# Substitutions in a minibinder against a Brevibacterium polyketide cyclase

The target was the polyketide cyclase / dehydrase and lipid transport protein from Brevibacterium.

Target sequence: MTEPTPDSSAPTDGGKVPAEATTASDGAVFDTIDPALKVVSIEIEVAASASEIFELVADPARQPEWDGNDNLGTAAAGQRPTGVGTSFITTLTKGVDRENHIVDFEEGRLIAWKPSEVGGEPFGQKWTWEVTATGDRSSLVRHTYDWTELRDLQRLPRAQSTKSENLLASVERLKALAER

Starting binder sequence: GEYTLANGLKVKSLEEAAEVLAAYIRAANGEDADDNESDENGKEAKEEFIASFSPEDLEYIFYLVKKLENQ

Co-folded model of the target and the binder:
């Protein structure tokens, strides 16, 4: 039996063993960062019902309408999640696809997802939206970015650069959209 | 030995420093997936990172970065 597998992942180089450059970085650098710095959260009041707001955040096709960072390009209709363990695919503005795994879900109140390569395992970042009714046409909206589980060095600069201003940009556009 | 970088990160070798720097270079070039403003953030973070090392160590770090980019 012959298995001709083209394996380009580990060509023997000329005797220098760079400390397995991709494997020597087991994410230990992340352990040097204060966990409190890995969670960013913003909260505002929105003059709309919780169900209206939740639909805007939970339906992936609606996310480009409120994304304040010019990052979420499109998502096909029909991907609105109904529970934990499902995923949706977004095409970012730069043309890259992202799969988003639903890890928390309570209809009308809570949705959280973790991005990955399409078909891959989550990188470790988690995006959360919480919507709490404060009246018939008022709600408290909390948006959180949590990268405490991130160990992928390639994503460290993006995670560090995601700040409360980025979250606020999206939350304020969501507010404007919901209050129309 | 351990190196403490200007931004507070700790790396345990020049090889690890090169991996971190390669990630910052990719972000500064807009090669990560998610950030329209990564050039500015990555560029500033890259410059702070570089300031943490001697010229001799930097020469070796950049050599390693080139090897990583060619993988």
């Amino acid at each position: 039996m012959t298995e001709p597998t083209p394996d380009s992942s580990a060509p023997t180089d000329g005797g220098k063993v760079p400390a397995e450059a991709t494997t020597a970085s087991d994410g230990a650098v992340f352990d040097t960062i204060d966990p409190a710095l890995k969670v960013v959260s913003i909260e505002i009041e929105v003059a709309a019902s919780a169900s209206e707001i939740f639909e805007l955040v939970a339906d992936p096709a609606r996310q480009p309408e409120w994304d304040g960072n010019d990052n979420l390009g499109t998502a096909a209709a029909g991907q609105r999640p109904t529970g934990v363990g499902t995923s949706f695919i977004t095409t970012l503005t730069k043309g890259v696809d992202r799969e988003n795994h639903i890890v928390d879900f309570e209809e009308g109140r809570l949705i959280a997802w973790k991005p990955s390569e399409v078909g891959g395992e989550p990188f470790g970042q988690k995006w959360t939206w919480e919507v709490t009714a404060t009246g018939d046409r008022s709600s408290l909206v909390r948006h959180t970015y949590d990268w405490t589980e991130l160990r992928d060095l390639q994503r460290l600069p993006r995670a560090q650069s995601t700040k409360s201003e980025n979250l606020l940009a999206s939350v304020e556009r969501l507010k404007a959209l919901a209050e129309r | 030995g351990e190196y403490t970088l200007a931004n507070g990160l700790k790396v345990k070798s020049l090889e690890e420093a090169a991996e971190v720097l390669a990630a910052y270079i990719r972000a500064a070039n807009g090669e990560d997936a998610d950030d329209n403003e990564s050039d500015e953030n990555g560029k500033e973070a890259k410059e702070e990172f570089i300031a943490s090392f001697s010229p001799e160590d930097l020469e070796y770090i950049f050599y390693l970065v080139k090897k990583l980019e060619n993988q």

All structures and binding effects described here were predicted by computation, and none was measured in a laboratory.

## The helices, strand 2 and the central loop

The starting binder served as the first working design. The first mutant carried L68K in helix 3, where the leucine had no lasting contact with the target. It was predicted to bind about as tightly as the working design and was not kept. The lysine found no partner either, which probably explained the indifference, although binder A33 now rested against target K94.

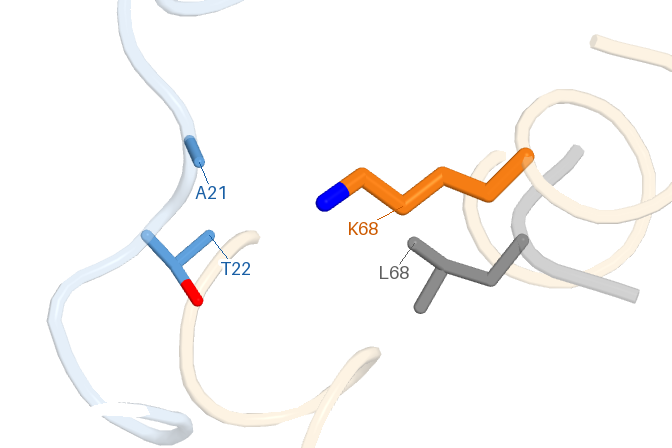
L68K near target A21 and T22, with the old binder laid onto the new pose, the old side chain gray, the new one orange and target residues blue. Dashes in these pictures mark polar contacts in a single prediction; the text counts only contacts that most of the models share.

Y24E/A33S/D35L replaced a helix 1 tyrosine that lay against target P157 and hydrogen-bonded to Q160. It also changed two residues of the binder's central loop: both grazed target N71, and A33 also brushed target L92, K94 and R98. The prediction, in short, was worse binding. The mutant could not be placed reliably on the target and was dropped. Losing the aromatic ring was a plausible cause, but the three effects could not be separated.

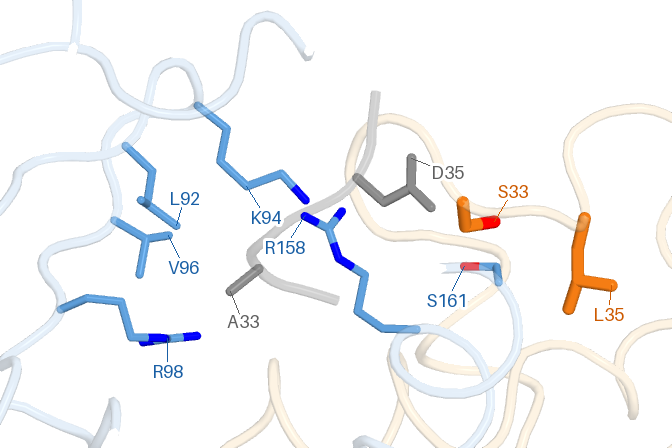
D35L and A33S laid onto the earlier design's pose, with target L92, K94, V96, R98, R158 and S161.

E16H altered a helix 1 glutamate that lightly touched target A24, S25, A28 and V29. With this substitution, the binder was expected to bind less tightly, so the glutamate stayed. No dependable model of the complex emerged, and the faint original contacts did not explain the loss.

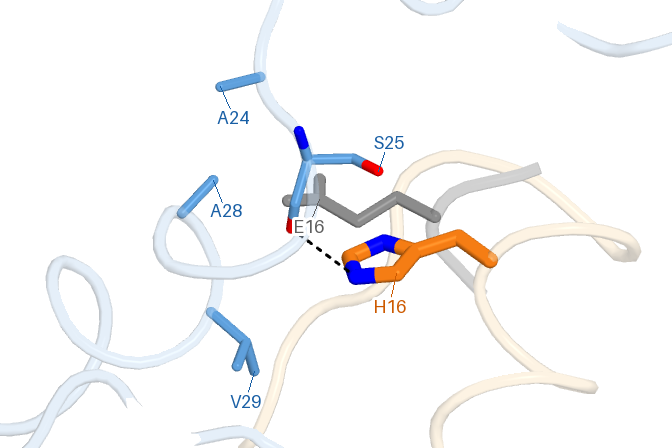
E16H beside target A24, S25, A28 and V29.

R26K shortened a helix 1 side chain that leaned on target Q154 and hydrogen-bonded to it. Binding was computed to be about as strong as in the working design, which stayed unchanged. The lysine preserved the hydrogen bond, suggesting that it was an adequate stand-in. Binder D34 also met target R98, and binder D35 formed hydrogen bonds to target N71 and W127, without evident benefit.

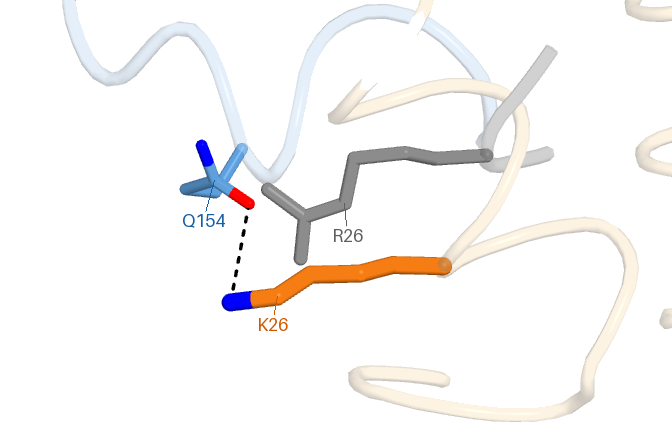
R26K beside target Q154.

K10Y/V20I/D32Q involved three regions. Binder K10, in strand 2, lay against target T32 and made a backbone hydrogen bond to it; V20, in helix 1, contacted target L153; and loop residue D32 skimmed target K94 and R158. Carrying these substitutions, the binder was predicted to attach less firmly, and they were discarded. Its placement was uncertain. Removing a negative charge near two basic residues may have hurt, though either other change could have contributed.

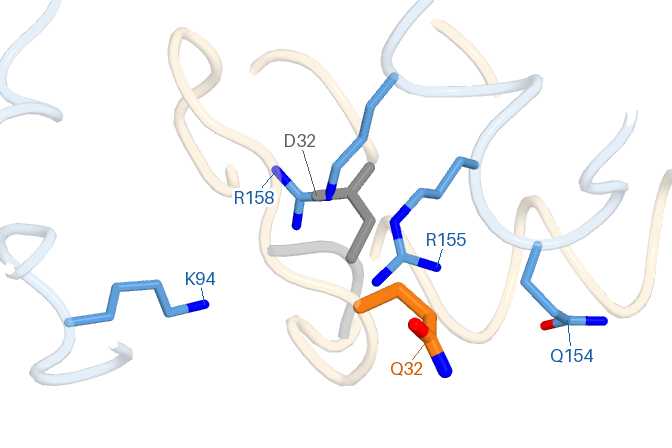
D32Q with target K94, Q154, R155 and R158.

In L9V/Y24R/N41F, the strand 2 leucine had nestled among target V29, I33 and L156, the tyrosine had engaged target P157 and Q160, and the helix 2 asparagine had touched target S161. This mutant was predicted to bind less tightly than the working design and was set aside. It had no well-defined bound position. Valine may have been too short for the hydrophobic patch, or arginine a poor replacement for the ring, but no substitution was tested alone.

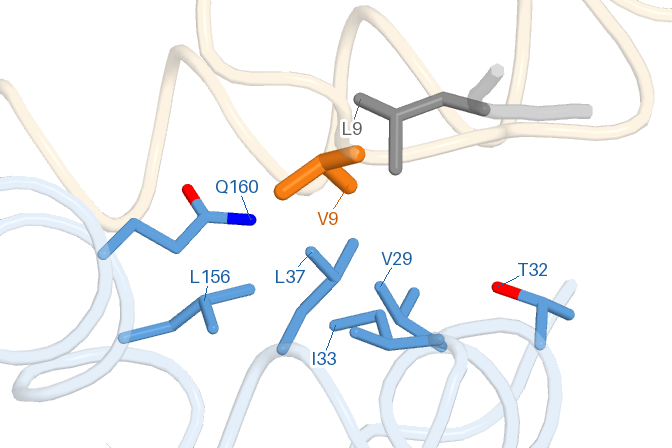
L9V among target V29, T32, I33, L37, L156 and Q160.

A27F enlarged a helix 1 alanine whose methyl group sat against target P157. In brief, the predicted result was worse binding, and the alanine was retained. The mutant gave no trustworthy structure of the complex, but a phenyl ring probably needed more room than this close approach allowed.

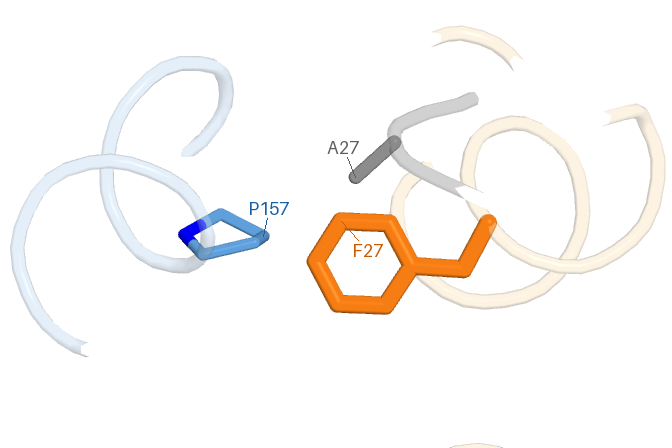
A27F laid onto the earlier design's pose, beside target P157.

K67Y changed a helix 3 lysine that only just reached target P18. With the tyrosine, the binder was expected to bind about as tightly, so the working design stood. The ring settled against target V17, a contact apparently too peripheral to matter.

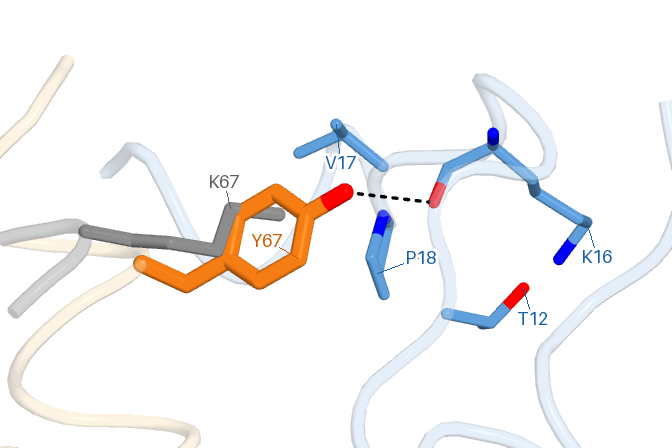
K67Y with target T12, K16, V17 and P18.

## The central loop and its flanks

D34Q/D35L/N41R removed two loop aspartates and changed the asparagine beside target S161. Both aspartates had lightly touched target N71, and binder D34 had also approached target L92 and R98. Modelled binding was weaker than in the working design, and the mutant was rejected. No clear binding arrangement was found. The shift toward positive charge may have been unwelcome near the target's basic residues, although no single substitution could be blamed.

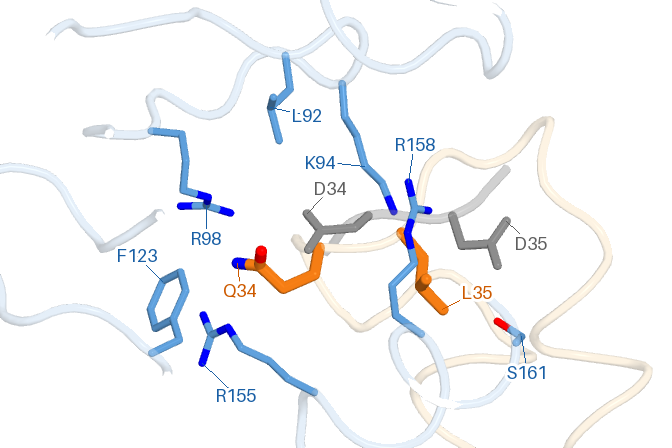
D34Q and D35L with target L92, K94, R98, F123, R155, R158 and S161.

R26M put an uncharged side chain in place of the arginine that touched and hydrogen-bonded to target Q154. Carrying it, the binder was predicted to attach with about equal firmness, and the arginine remained. Methionine still lay against target Q154 but made no hydrogen bond. Binder E19, D34 and D35 gained contacts with target T22, R98 and N71, respectively, while binder V20 left target L153. Together with R26K, this suggested that neither the charge nor the hydrogen bond was essential.

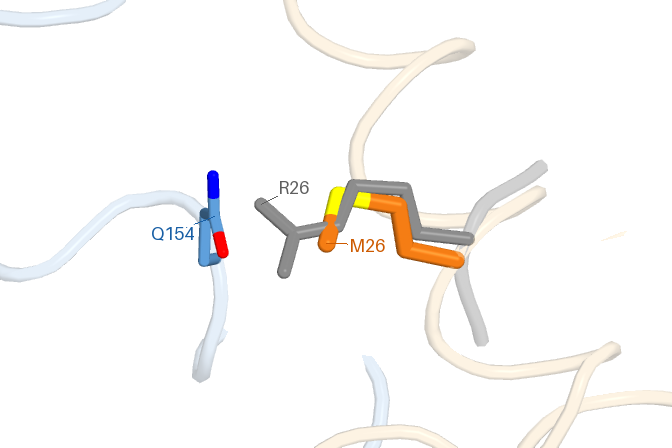
R26M beside target Q154.

D32Y replaced the loop aspartate at the fringe of target K94 and R158. This mutant was predicted to bind less tightly than the working design and was not pursued. Its contacts could not be assigned with confidence. Like the earlier mutant containing D32Q, it lacked a carboxylate near two positive side chains, so lost electrostatic attraction was a reasonable explanation.

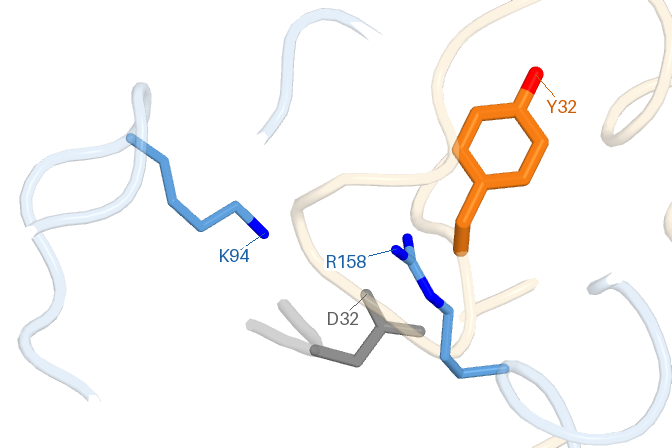
D32Y laid onto the earlier design's pose, with target K94 and R158.

A33D changed the neighbouring alanine, which made only glancing contact with target N71, L92, K94 and R98. The prediction came down to better binding, and the mutant became the working design. The new aspartate rested on target V96 and formed salt bridges with target R98 and R155. The binder also shifted, and its D32 now paired with target K94 and R158. The added carboxylate seemed to seat the acidic loop against this basic surface, benefiting its neighbour as well.

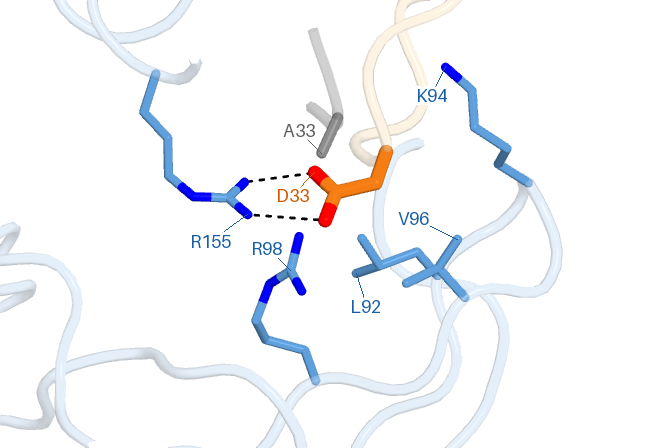
A33D with target L92, K94, V96, R98 and R155.

## Helix 2 and the loops

G42V added a side chain in helix 2, where glycine had made no persistent contact with the target. With this substitution, the binder was expected to bind far more tightly, and G42V joined A33D in the working design. The valine fitted against target P157 and R158. As the binder repositioned, its A23 took over from V20 against target L153, and its N41 gained a hydrogen bond to target N166. Valine probably filled a gap, covering the proline ring and the nonpolar stem of the arginine. Replacing a flexible glycine may also have steadied the helix.

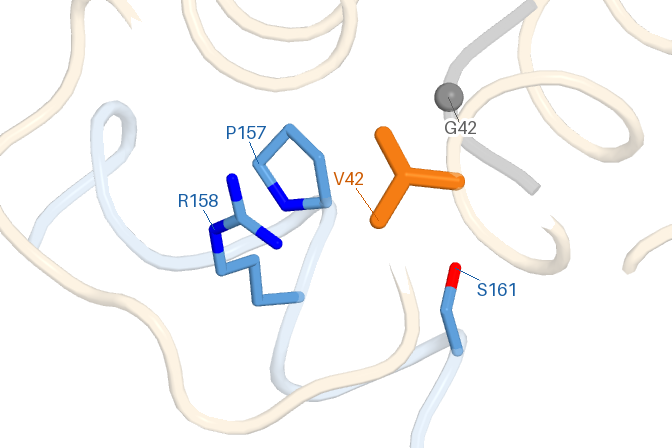
G42V with target P157, R158 and S161.

N41G removed the adjacent side chain, which lay against target S161 and hydrogen-bonded both to that residue's backbone and to target N166. Computed binding was about as strong as in the working design, and the substitution was not adopted. Glycine kept only a faint contact with target S161. The asparagine's hydrogen bonds apparently added little, perhaps because water could satisfy the same groups.

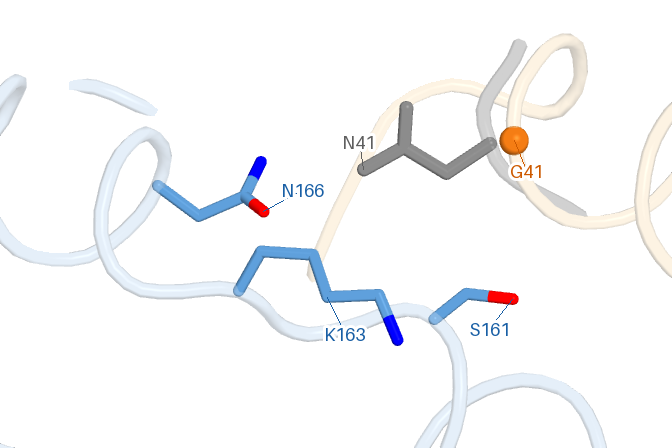
N41G with target S161, K163 and N166.

Q71R altered the binder's C-terminal residue, which had no regular partner on the target. Carrying the arginine, the binder was predicted to attach about as firmly, so the glutamine stayed. Binder E16 moved against target A24, but the arginine itself remained unengaged, presumably too distant to contribute.

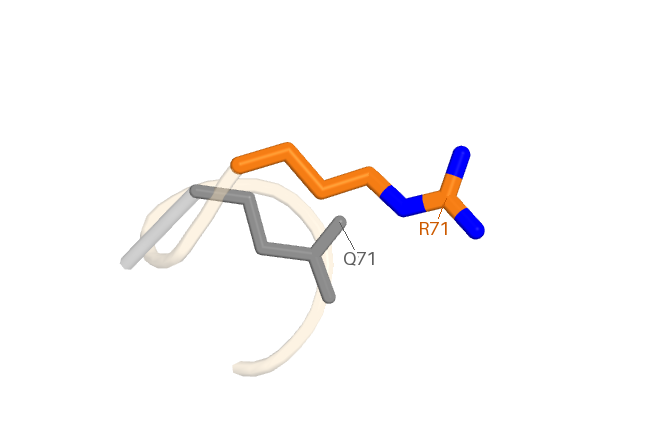
Q71R, with the old binder laid onto the new pose and no target residue close enough to be drawn.

V42L lengthened the side chain that covered target P157 and R158. This mutant was predicted to bind about as tightly as the working design, which kept its valine. Leucine held both contacts and also reached target S161. Either aliphatic residue appeared sufficient, with no reward for the extra carbon.

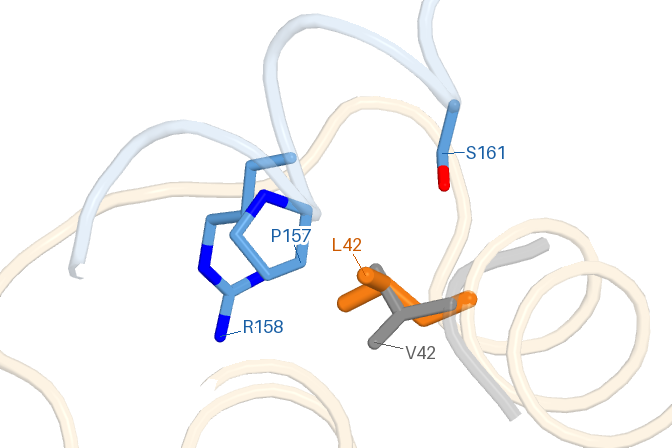
V42L with target P157, R158 and S161.

D34G/E37Q/N41G combined two loop changes with removal of the asparagine that bonded to target S161 and N166. Binder D34 had a salt bridge to target R155, a contact with R158 and a backbone hydrogen bond to K94, while binder E37 touched target N69. In sum, binding was predicted to be essentially unchanged, and the mutant was not carried forward. Both glycines made backbone hydrogen bonds, to target K94 and S161, respectively. The glutamine lay against target N69 and W127 and made a backbone hydrogen bond to N166. Either the lost salt bridge was dispensable or the new contacts offset it.

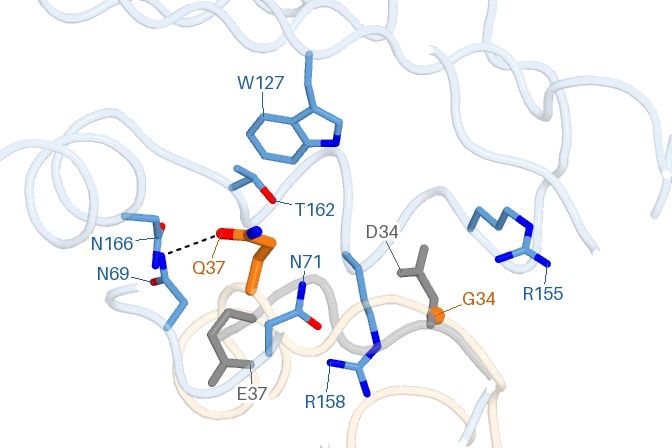
E37Q and D34G with target N69, N71, W127, R155, R158, T162 and N166.

N7E/E37L/A45L replaced a loop asparagine hydrogen-bonded to target Q160, the glutamate against target N69, and a helix 2 alanine that scarcely reached target S161. With these substitutions, the binder was expected to bind more tightly, and all three entered the working design. Binder E7 formed a salt bridge with target K163, binder L37 nestled among target N69, N71, W127 and T162, and binder L45 lay against target Q160. Elsewhere, binder A27 met target R158, and binder D35 formed a salt bridge with target R98. Charge pairing and burial of nonpolar surface probably contributed, but the credit could not be divided.

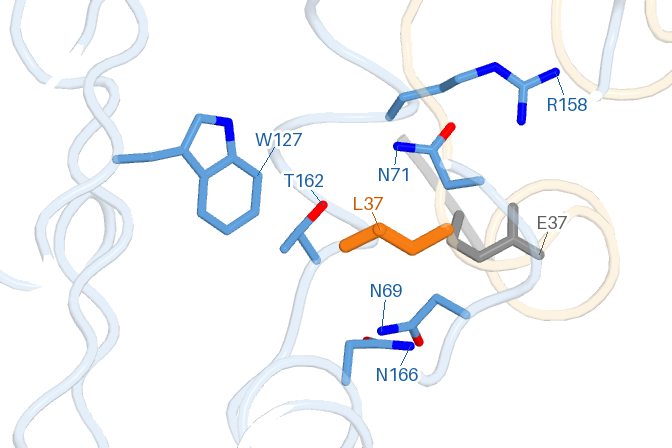
E37L with target N69, N71, W127, R158, T162 and N166.

## The interface as a whole

The best design carried N7E/A33D/E37L/G42V/A45L. Its interface was modelled with confidence, and it was predicted to bind far more tightly than the starting binder.

Final binder sequence: GEYTLAEGLKVKSLEEAAEVLAAYIRAANGEDDDDNLSDENVKELKEEFIASFSPEDLEYIFYLVKKLENQ

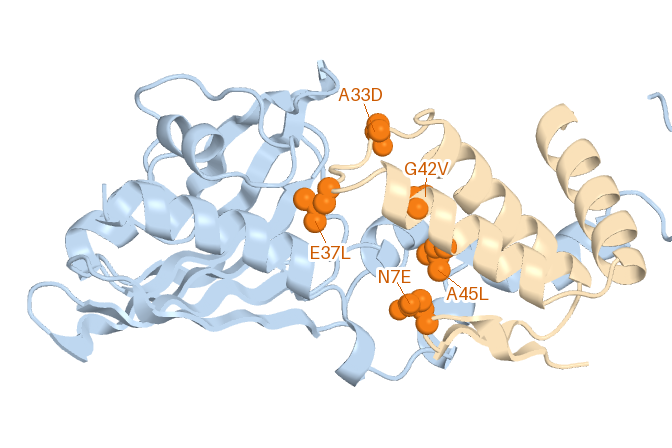
The whole final complex, with the target pale blue, the binder pale orange and the side chains that differ from the start as orange spheres.

The predictions favored two features most clearly, each supported by a single substitution. One was an aliphatic side chain, valine or leucine, at binder position 42 against target P157 and R158. The other was an acidic central loop, particularly aspartates at binder positions 32 and 33, facing target K94, R98, R155 and R158. Leucines at binder positions 37 and 45 and a glutamate at 7 were favored as a set, meeting target W127, Q160 and K163, respectively.

The favored design also retained hydrophobic L9 against target V29, I33 and L156, the backbone hydrogen bond from K10 to target T32, and aromatic Y24 with small A23 and A27 around target P157. Of these binder residues, only A27 was tested alone.

The predictions argued against a bulky ring at binder position 27, histidine at 16 and loss of the carboxylate at 32, and more tentatively against charged replacements for Y24. Binder position 26 tolerated lysine or methionine and position 41 tolerated glycine, while the substitutions at outlying positions 67, 68 and 71 offered no predicted gain.